# Designing a minibinder against a DUF4258 domain-containing protein

The target is a DUF4258 domain-containing protein from Halobacteriovoraceae.

Target sequence: MGKPIRPTKKTDRELFRLINKMLSNGEYFFKRHAKSRQKDRAIRDLEVLDILEGKRNRNRHRNKRKDKYEIGNEDWNYCIEGNNLDKKKMRIIISFENGMIPIITVMWIE

Starting binder: MSEKLEKMLEILDQLKKNTGNIADHAKEFFEFVKEAKKSGKVDEDFKEKSKKLIELLEQNAKKLKKLLEELESLV

In silico complex, binder last:
């Protein structure tokens, strides 16, 4: 009896390409936990989506050390980091599920 | 088991998420405009963020139309 099969992690190129495509198609949603963290930390949807989109030199990058697979999920959790307009660093955890990007949690990283 | 009904549930799940986005982005836009009215600041930053929020709403509205078309095809 073997361990559950884990999906293959996305490469950086595939990950960012899909993020940009799916965001532009409205194929995302904020999980309840992420909305709670946004309220507690005064983080706006626009700030999160701006970093994920990666335009305007937000220093968008992947933190591969935070890649995490939870048994039963369709895909890995991926960690995207970047700066808002005030140069505060943000960490955003996302995945891929049923043709959508769940935004799982958000936090300031300083 | 009816594959049609399962497909409808999948589309309806995406519809719930999509309409949630629209509501949240509209609320954020409303609060943004209220802040600008109170401060009196209608500058390039205001215009840029407003255009972006409108774009987000348009992207989600396009997705909504597609989801409704898919549902209609199953009925």
């Amino acid at each position: 009896m073997g361990k559950p099969i884990r999906p293959t992690k996305k490469t950086d190129r595939e990950l960012f390409r899909l993020i940009n495509k799916m965001l532009s198609n409205g194929e995302y949603f904020f999980k309840r936990h992420a909305k709670s963290r946004q309220k507690d930390r005064a983080i706006r949807d626009l700030e999160v989506l701006d970093i994920l989109e990666g335009k305007r030199n937000r220093n968008r990058h992947r933190n591969k050390r935070k890649d995490k697979y939870e048994i039963g999920n369709e895909d890995w959790n991926y960690c995207i980091e970047g700066n808002n307009l005030d140069k505060k660093k943000m960490r955003i955890i996302i995945s891929f599920e049923n043709g959508m990007i769940p935004i799982i949690t958000v936090m300031w990283i300083e | 088991m009816s594959e049609k009904l399962e497909k409808m549930l999948e589309i309806l799940d995406q519809l719930k998420k999509n309409t949630g986005n629209i509501a949240d982005h509209a609320k954020e836009f409303f609060e943004f405009v209220k802040e600008a009215k109170k401060s009196g600041k209608v500058d390039e930053d205001f215009k840029e963020k407003s255009k972006k929020l409108i774009e987000l709403l348009e992207q989600n509205a396009k997705k909504l139309k597609k989801l409704l078309e898919e549902l209609e095809s199953l009925v």

Every structure and outcome here is computed, and none has been checked by experiment.

1. Do D24N, L53I and Q59M leave the binder's affinity intact? Yes, predicted affinity is intact. Binder N24 gives up a salt bridge to target K35 but also escapes the like charge of target D45, changes that may cancel. I53 settles against target L46, and M59 rests on target S24 as the glutamine did. The starting design remains the current lead.

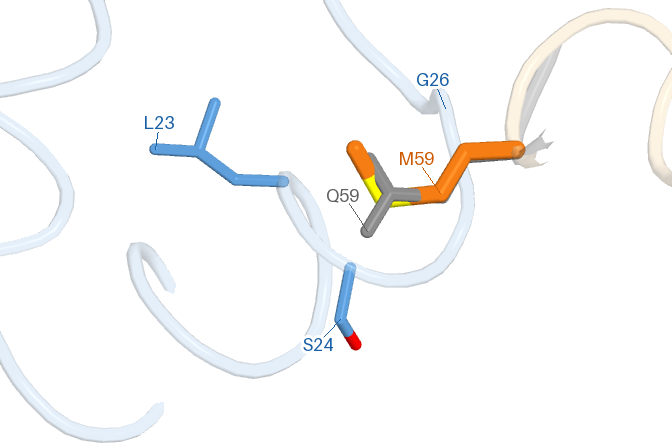
Q59M beside target L23, S24 and G26, with the old side chain in gray, the new one in orange and target residues in blue. These views use one predicted model apiece and draw its polar contacts as dashes; only those that persist from model to model count as bonds in the text.

2. Would a mutant with Q14M, N60A and K63E bind any differently from the current lead? Yes, far more weakly, by prediction. Binder positions 14 and 60 lose their hydrogen bonds to the target's N98 backbone and Y28, respectively. E63 faces target E27 with a like charge where lysine made a salt bridge. Binder K66 pairs with E27 instead, apparently without making up the losses, and the edits are dropped.

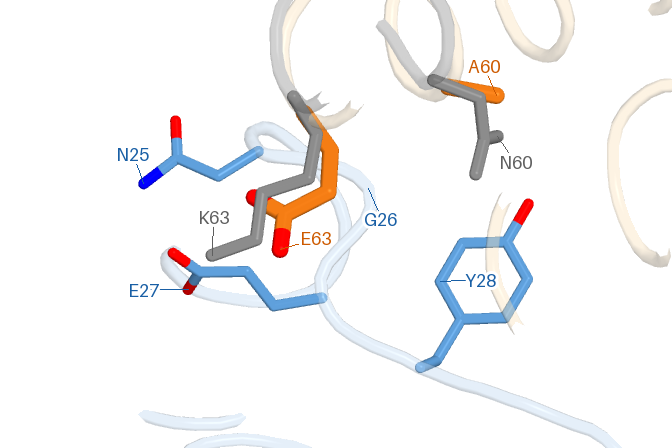
K63E and N60A with target N25, G26, E27 and Y28.

3. Can we make N21T, E28A and K63E without worrying about losing binding? No, predicted binding drops sharply, and we keep the current lead. The mutant cannot be placed reliably, so we can read only what is removed: binder N21's hydrogen bond to the target's Y28 backbone, binder E28's bonds to the backbone of target D45 and L46, and the salt bridge to target E27.

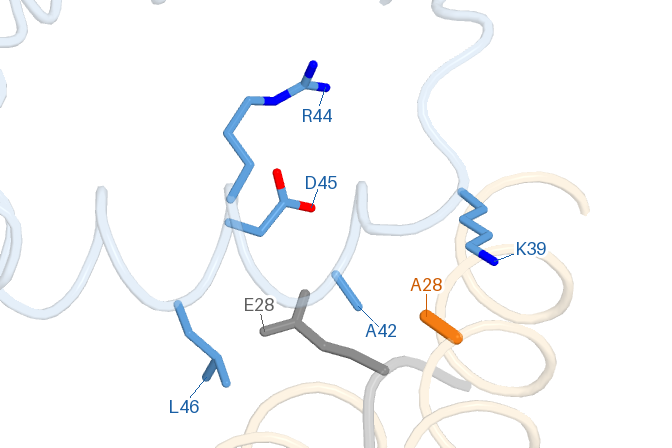
E28A with target K39, A42, R44, D45 and L46.

4. Is the mutant with N21D, E28L and N60D a stronger binder than the current lead, or a weaker one? A much weaker one in the model, so it is set aside. Its position on the target is again uncertain. Leucine cannot supply the side-chain hydrogen bonds of binder E28, and the aspartates replace amides that both bonded to target Y28. Any of these could be responsible.

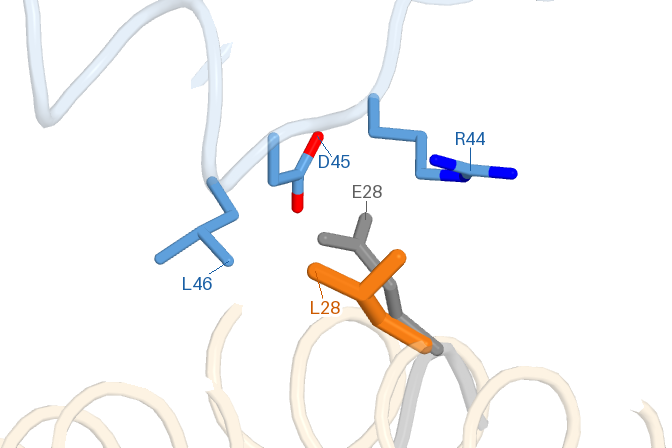
E28L, laid onto the earlier design's pose, with target R44, D45 and L46.

5. Is binding worse or better with K17Y and K52Y? Neither; predicted binding is unchanged. Binder Y17 covers target F29 and M100, just as the lysine did. Y52 trades a salt bridge with target E53 for a hydrogen bond and spreads across target L46, L49, D50 and R56. The broader contact brings no net gain, and the current lead stands.

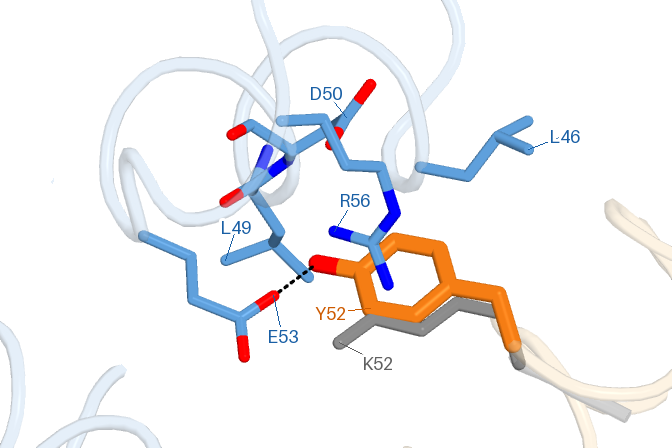
K52Y with target L46, L49, D50, E53 and R56.

6. Do L56F and Q59N weaken the interaction? No, the modelled interaction tightens. Binder L56 lay against target L49, whereas the larger phenylalanine spans both L46 and L49, a hydrophobic surface suited to a ring. The shorter N59 hydrogen-bonds to the target's L23 backbone. Nearby, binder K62 gains a bond to the target's S24 backbone, and binder K52 a salt bridge to target D50. The edits cannot be credited separately, and both enter the current lead.

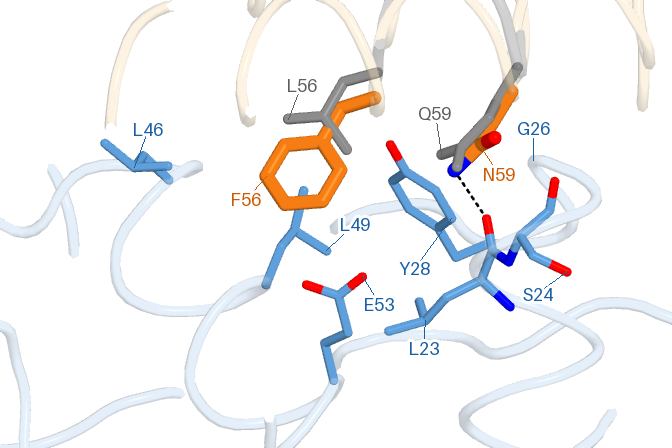
L56F and Q59N with target L23, S24, G26, Y28, L46, L49 and E53.

7. Does affinity survive Q14A, K49L and N59Q intact? No, computed affinity drops, and the edits are discarded. Binder A14 is too short to hold target N98 or M100, while L49 keeps the lysine's contacts with target L46 and L85. Restoring glutamine at 59 removes the bond to the target's L23 backbone, and binder K62 lets go of target S24. The losses at 14 and 59 look the likelier causes.

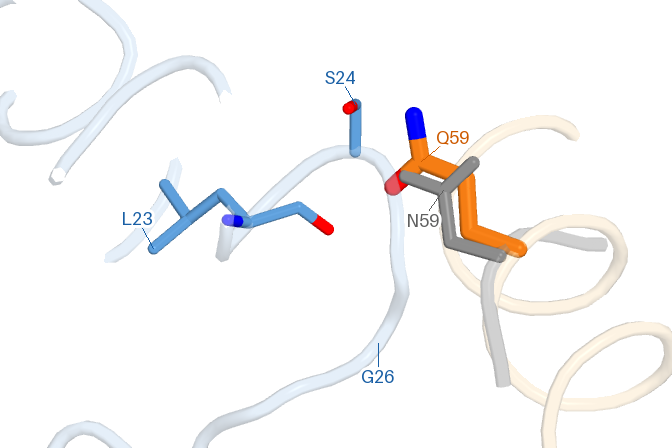
N59Q with target L23, S24 and G26.

8. Would K49G and K63Y make any difference to binding? No, essentially none is predicted. Binder G49 loses target L85 and only grazes L46. Y63 gives up the salt bridge to target E27, but still lies over G26 and E27 and extends to M100. Neither lysine seems indispensable, though the ring's added contact may offset a loss. The current lead stays.

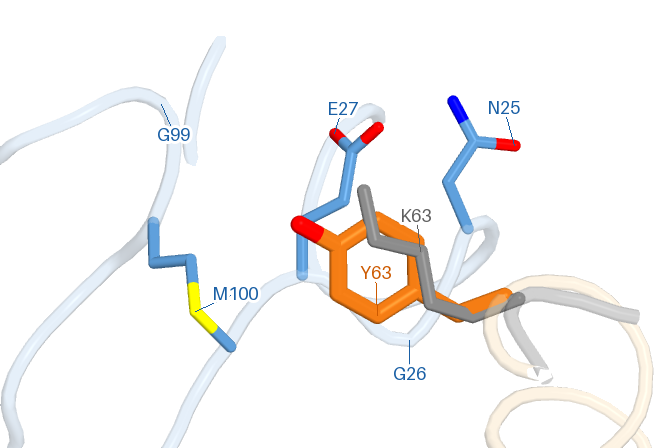
K63Y with target N25, G26, E27, G99 and M100.

9. Can we introduce Q14I, E28L and E48Q with no risk to binding? No, binding is expected to fall steeply, so none is kept. Binder L28 touches target A42 in place of the glutamate's backbone bonds at D45 and L46, and binder H25 loses its bond to D45 too. I14 cannot bond to target N98, and Q48 forfeits a salt bridge with target R56. New salt bridges elsewhere apparently fail to compensate.

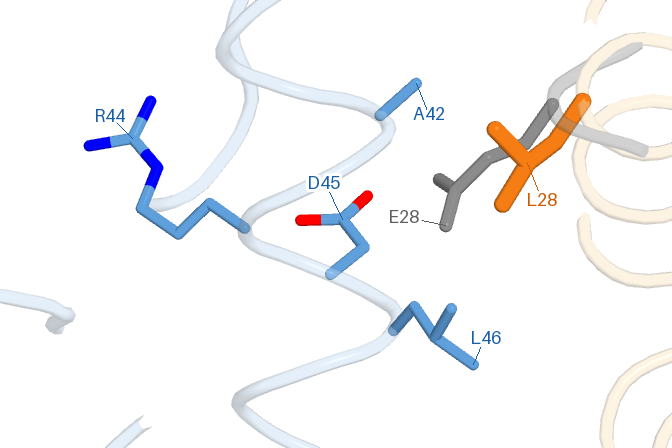
E28L with target A42, R44, D45 and L46.

10. Which describes the L53Y and N59R mutant, stronger than the current lead or weaker? Neither; it binds equivalently in the prediction and is not adopted. Binder Y53 rests on target L46 as leucine did. The backbone bonds from binder positions 59 and 62 disappear, but R59 reaches target E53 to form a salt bridge, which may repay the loss.

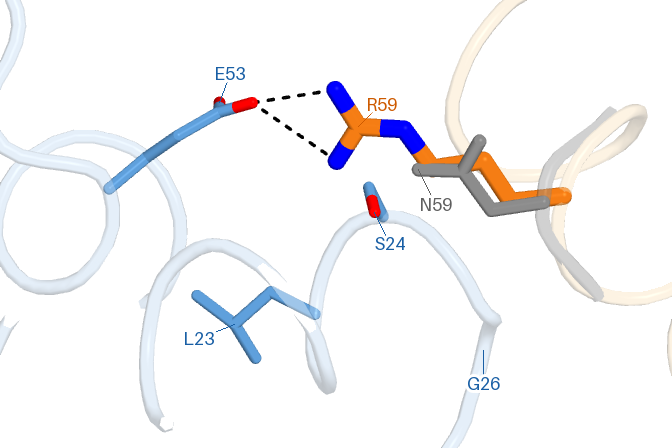
N59R with target L23, S24, G26 and E53.

11. Is binding worse or better with K17W and E28Y? Much worse, as modelled, and the current lead holds. Binder W17 keeps target F29 but loses M100. Y28 on the binder lies against target L46 without the glutamate's backbone bonds, and binder H25 comes away from target D45. A bulky ring at 28 may disturb its neighbor as well as giving up its own bonds.

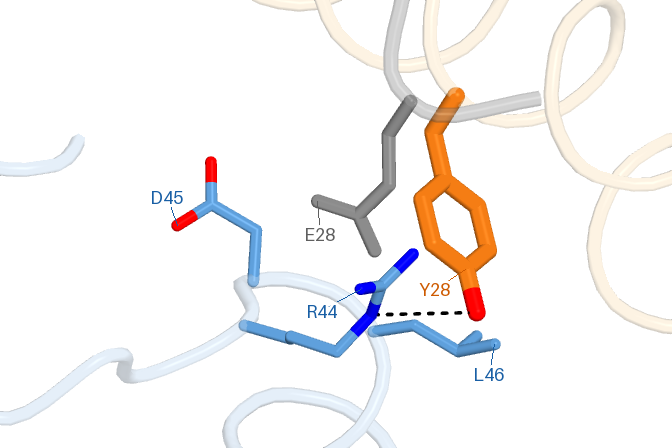
E28Y with target R44, D45 and L46.

12. Do D24N and E55S weaken the interaction? No, the computed interaction is essentially unaffected. As in the first mutant, binder N24 sheds both attraction to target K35 and repulsion from target D45. S55 removes a negative charge near target E53 but makes no lasting contact of its own. We continue with the same lead.

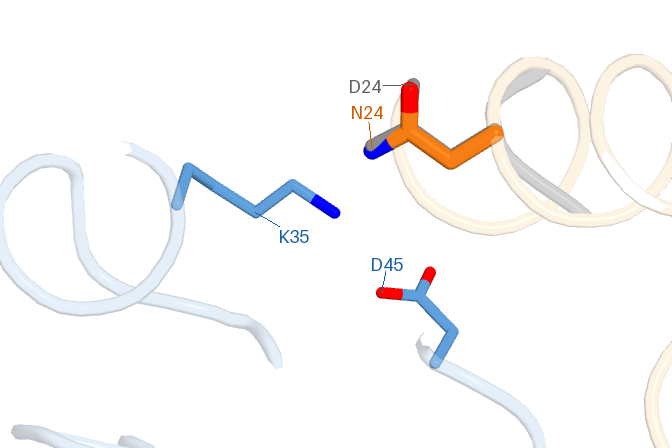
D24N with target K35 and D45.

13. Do F56I and K63I leave affinity intact? No, predicted affinity drops a long way, and both are rejected. Binder I56 keeps target L49 but no longer bridges to L46. I63 leaves target G26 and E27 for N25, and binder Q14 and K62 lose their holds on the target. Since tyrosine at 63 was tolerated without a salt bridge, lost packing at either position is a likelier explanation than lost charge alone.

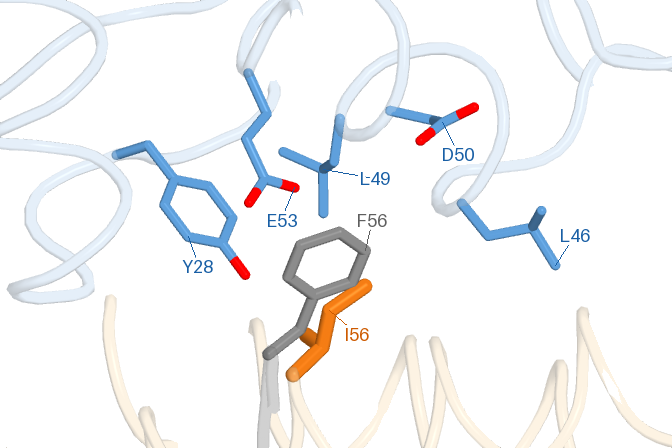
F56I with target Y28, L46, L49, D50 and E53.

14. Would D24E, E28Y and K52Q change how the binder binds? Yes, it is predicted to bind more weakly, so the current lead stays. Binder E24 switches its salt bridge from target K35 to R41, and Q52 makes a hydrogen bond to target D50 in place of salt bridges to D50 and E53. Binder Y28 contacts target A42, I43 and L46, but again the backbone bonds vanish and binder H25 loses target D45.

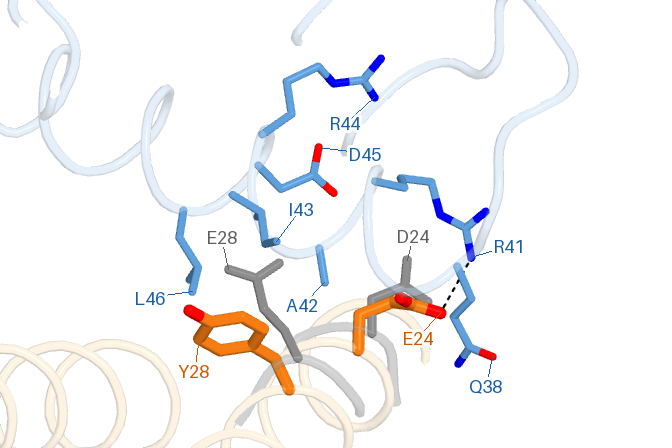
E28Y and D24E with target Q38, R41, A42, I43, R44, D45 and L46.

15. Can we make H25K and E55K without fear of losing binding? No, modelled binding drops heavily, and the mutant is set aside. It has no dependable placement on the target. In the current lead, binder H25 hydrogen-bonds to target Y28 and D45, an arrangement a flexible lysine may not reproduce, while binder E55 sits near the like charge of target E53. This mutant alone cannot separate the edits.

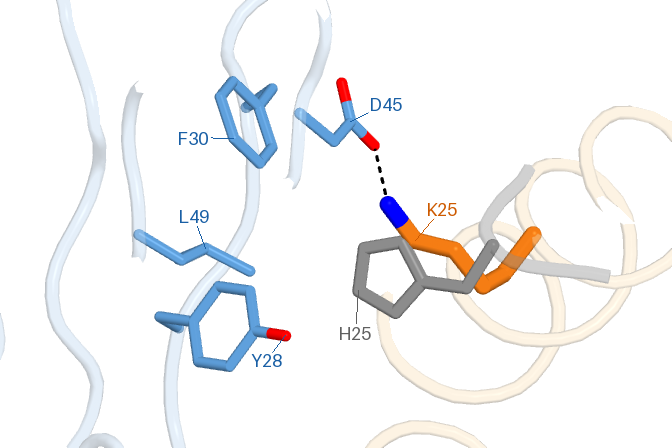
H25K with target Y28, F30, D45 and L49.

16. Do K49I, L53Y and E55K give a stronger binder or a weaker one? A stronger one, by prediction, and it becomes the current lead. Binder I49 keeps target L85, and Y53 covers target L46. Binder K55 turns repulsion from target E53 into a salt bridge, despite lying near the target's own K55, while binder K52 gives up E53. The charge reversal plausibly helps, though it is not isolated, and its presence here points to H25K as the trouble in the previous mutant. Binder Q14 loses its bond to target N98, so that bond seems dispensable.

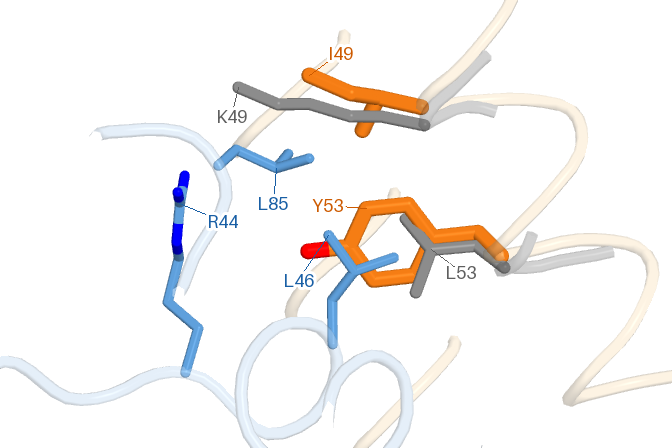
K49I and L53Y with target R44, L46 and L85.

17. Is binding worse or better with Q14K, K17H and N18S? Neither; the prediction is unchanged, as is the current lead. Binder K14 restores the bond to the target's N98 backbone, and H17 keeps target F29 and M100 covered. S18 loses only a glancing contact with target G26. This patch seems to accept several kinds of side chain.

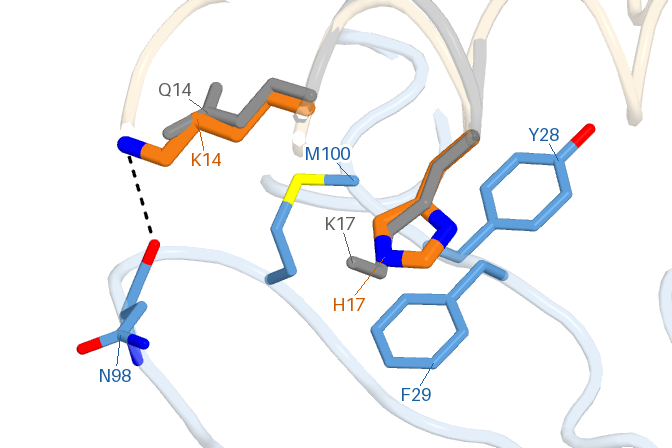
K17H and Q14K with target Y28, F29, N98 and M100.

18. Do E28M and K52M weaken the interaction? Yes, the predicted interaction weakens greatly, and neither is kept. Binder M28 still lies against target R44 and D45 but makes no backbone bonds. M52 keeps its packing and loses the salt bridge to target D50. Contact of similar shape apparently cannot replace these polar interactions.

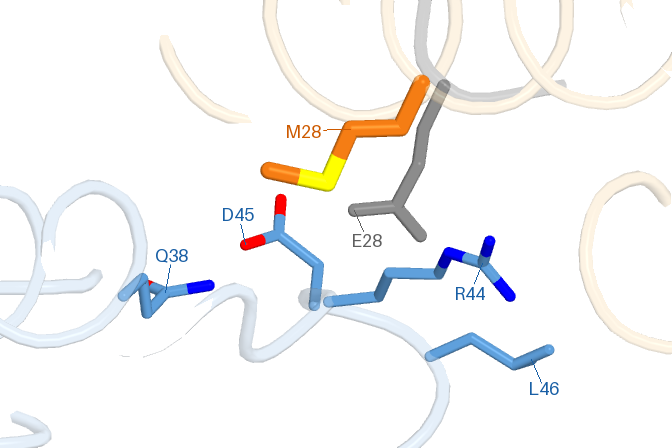
E28M with target Q38, R44, D45 and L46.

The best design overall is mutant 16, which carries K49I, L53Y, E55K, L56F and Q59N. It is predicted to bind far better than the starting design, with a confidently modelled interface.

Final binder: MSEKLEKMLEILDQLKKNTGNIADHAKEFFEFVKEAKKSGKVDEDFKEISKKYIKFLENNAKKLKKLLEELESLV

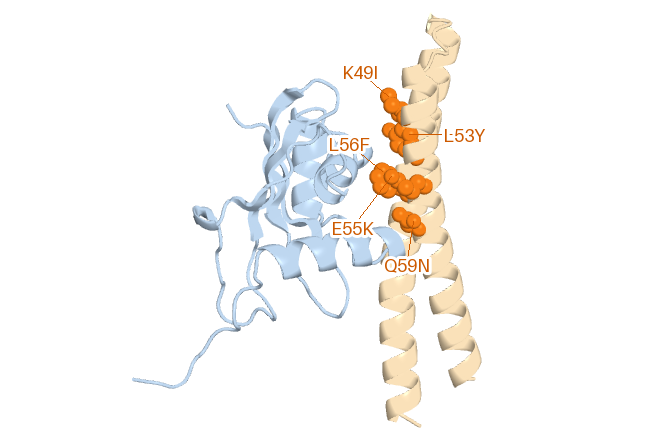
The whole final complex, with the target in pale blue, the binder in pale orange and side chains that differ from the start as orange spheres.

What does this target want from a binder? On the binder's first helix, the predictions favor precise hydrogen bonding. E28 bonds to the backbone of target D45 and L46, and every mutant replacing it fares worse, although none changes it alone. Its closeness to the negative D45 is therefore a poor reason to remove it. H25 links target Y28 and D45, while binder N21 and, from the second helix, N60 also hold target Y28.

On the second helix, the predictions favor aromatic F56 across target L46 and L49, flanked by I49 and Y53. They also favor the short amide N59 at the target's L23 backbone, and lysines at 52, 55 and 63 facing target D50, E53 and E27, respectively. Binder positions 17, 24, 49 and 53 allow more choice.

The predictions argue against hydrophobic or aromatic replacements for E28, lysine at 25 and an acid at 63 opposite target E27. They also counsel caution in changing N21, F56 or N60, though each of these warnings rests on mutants with several edits.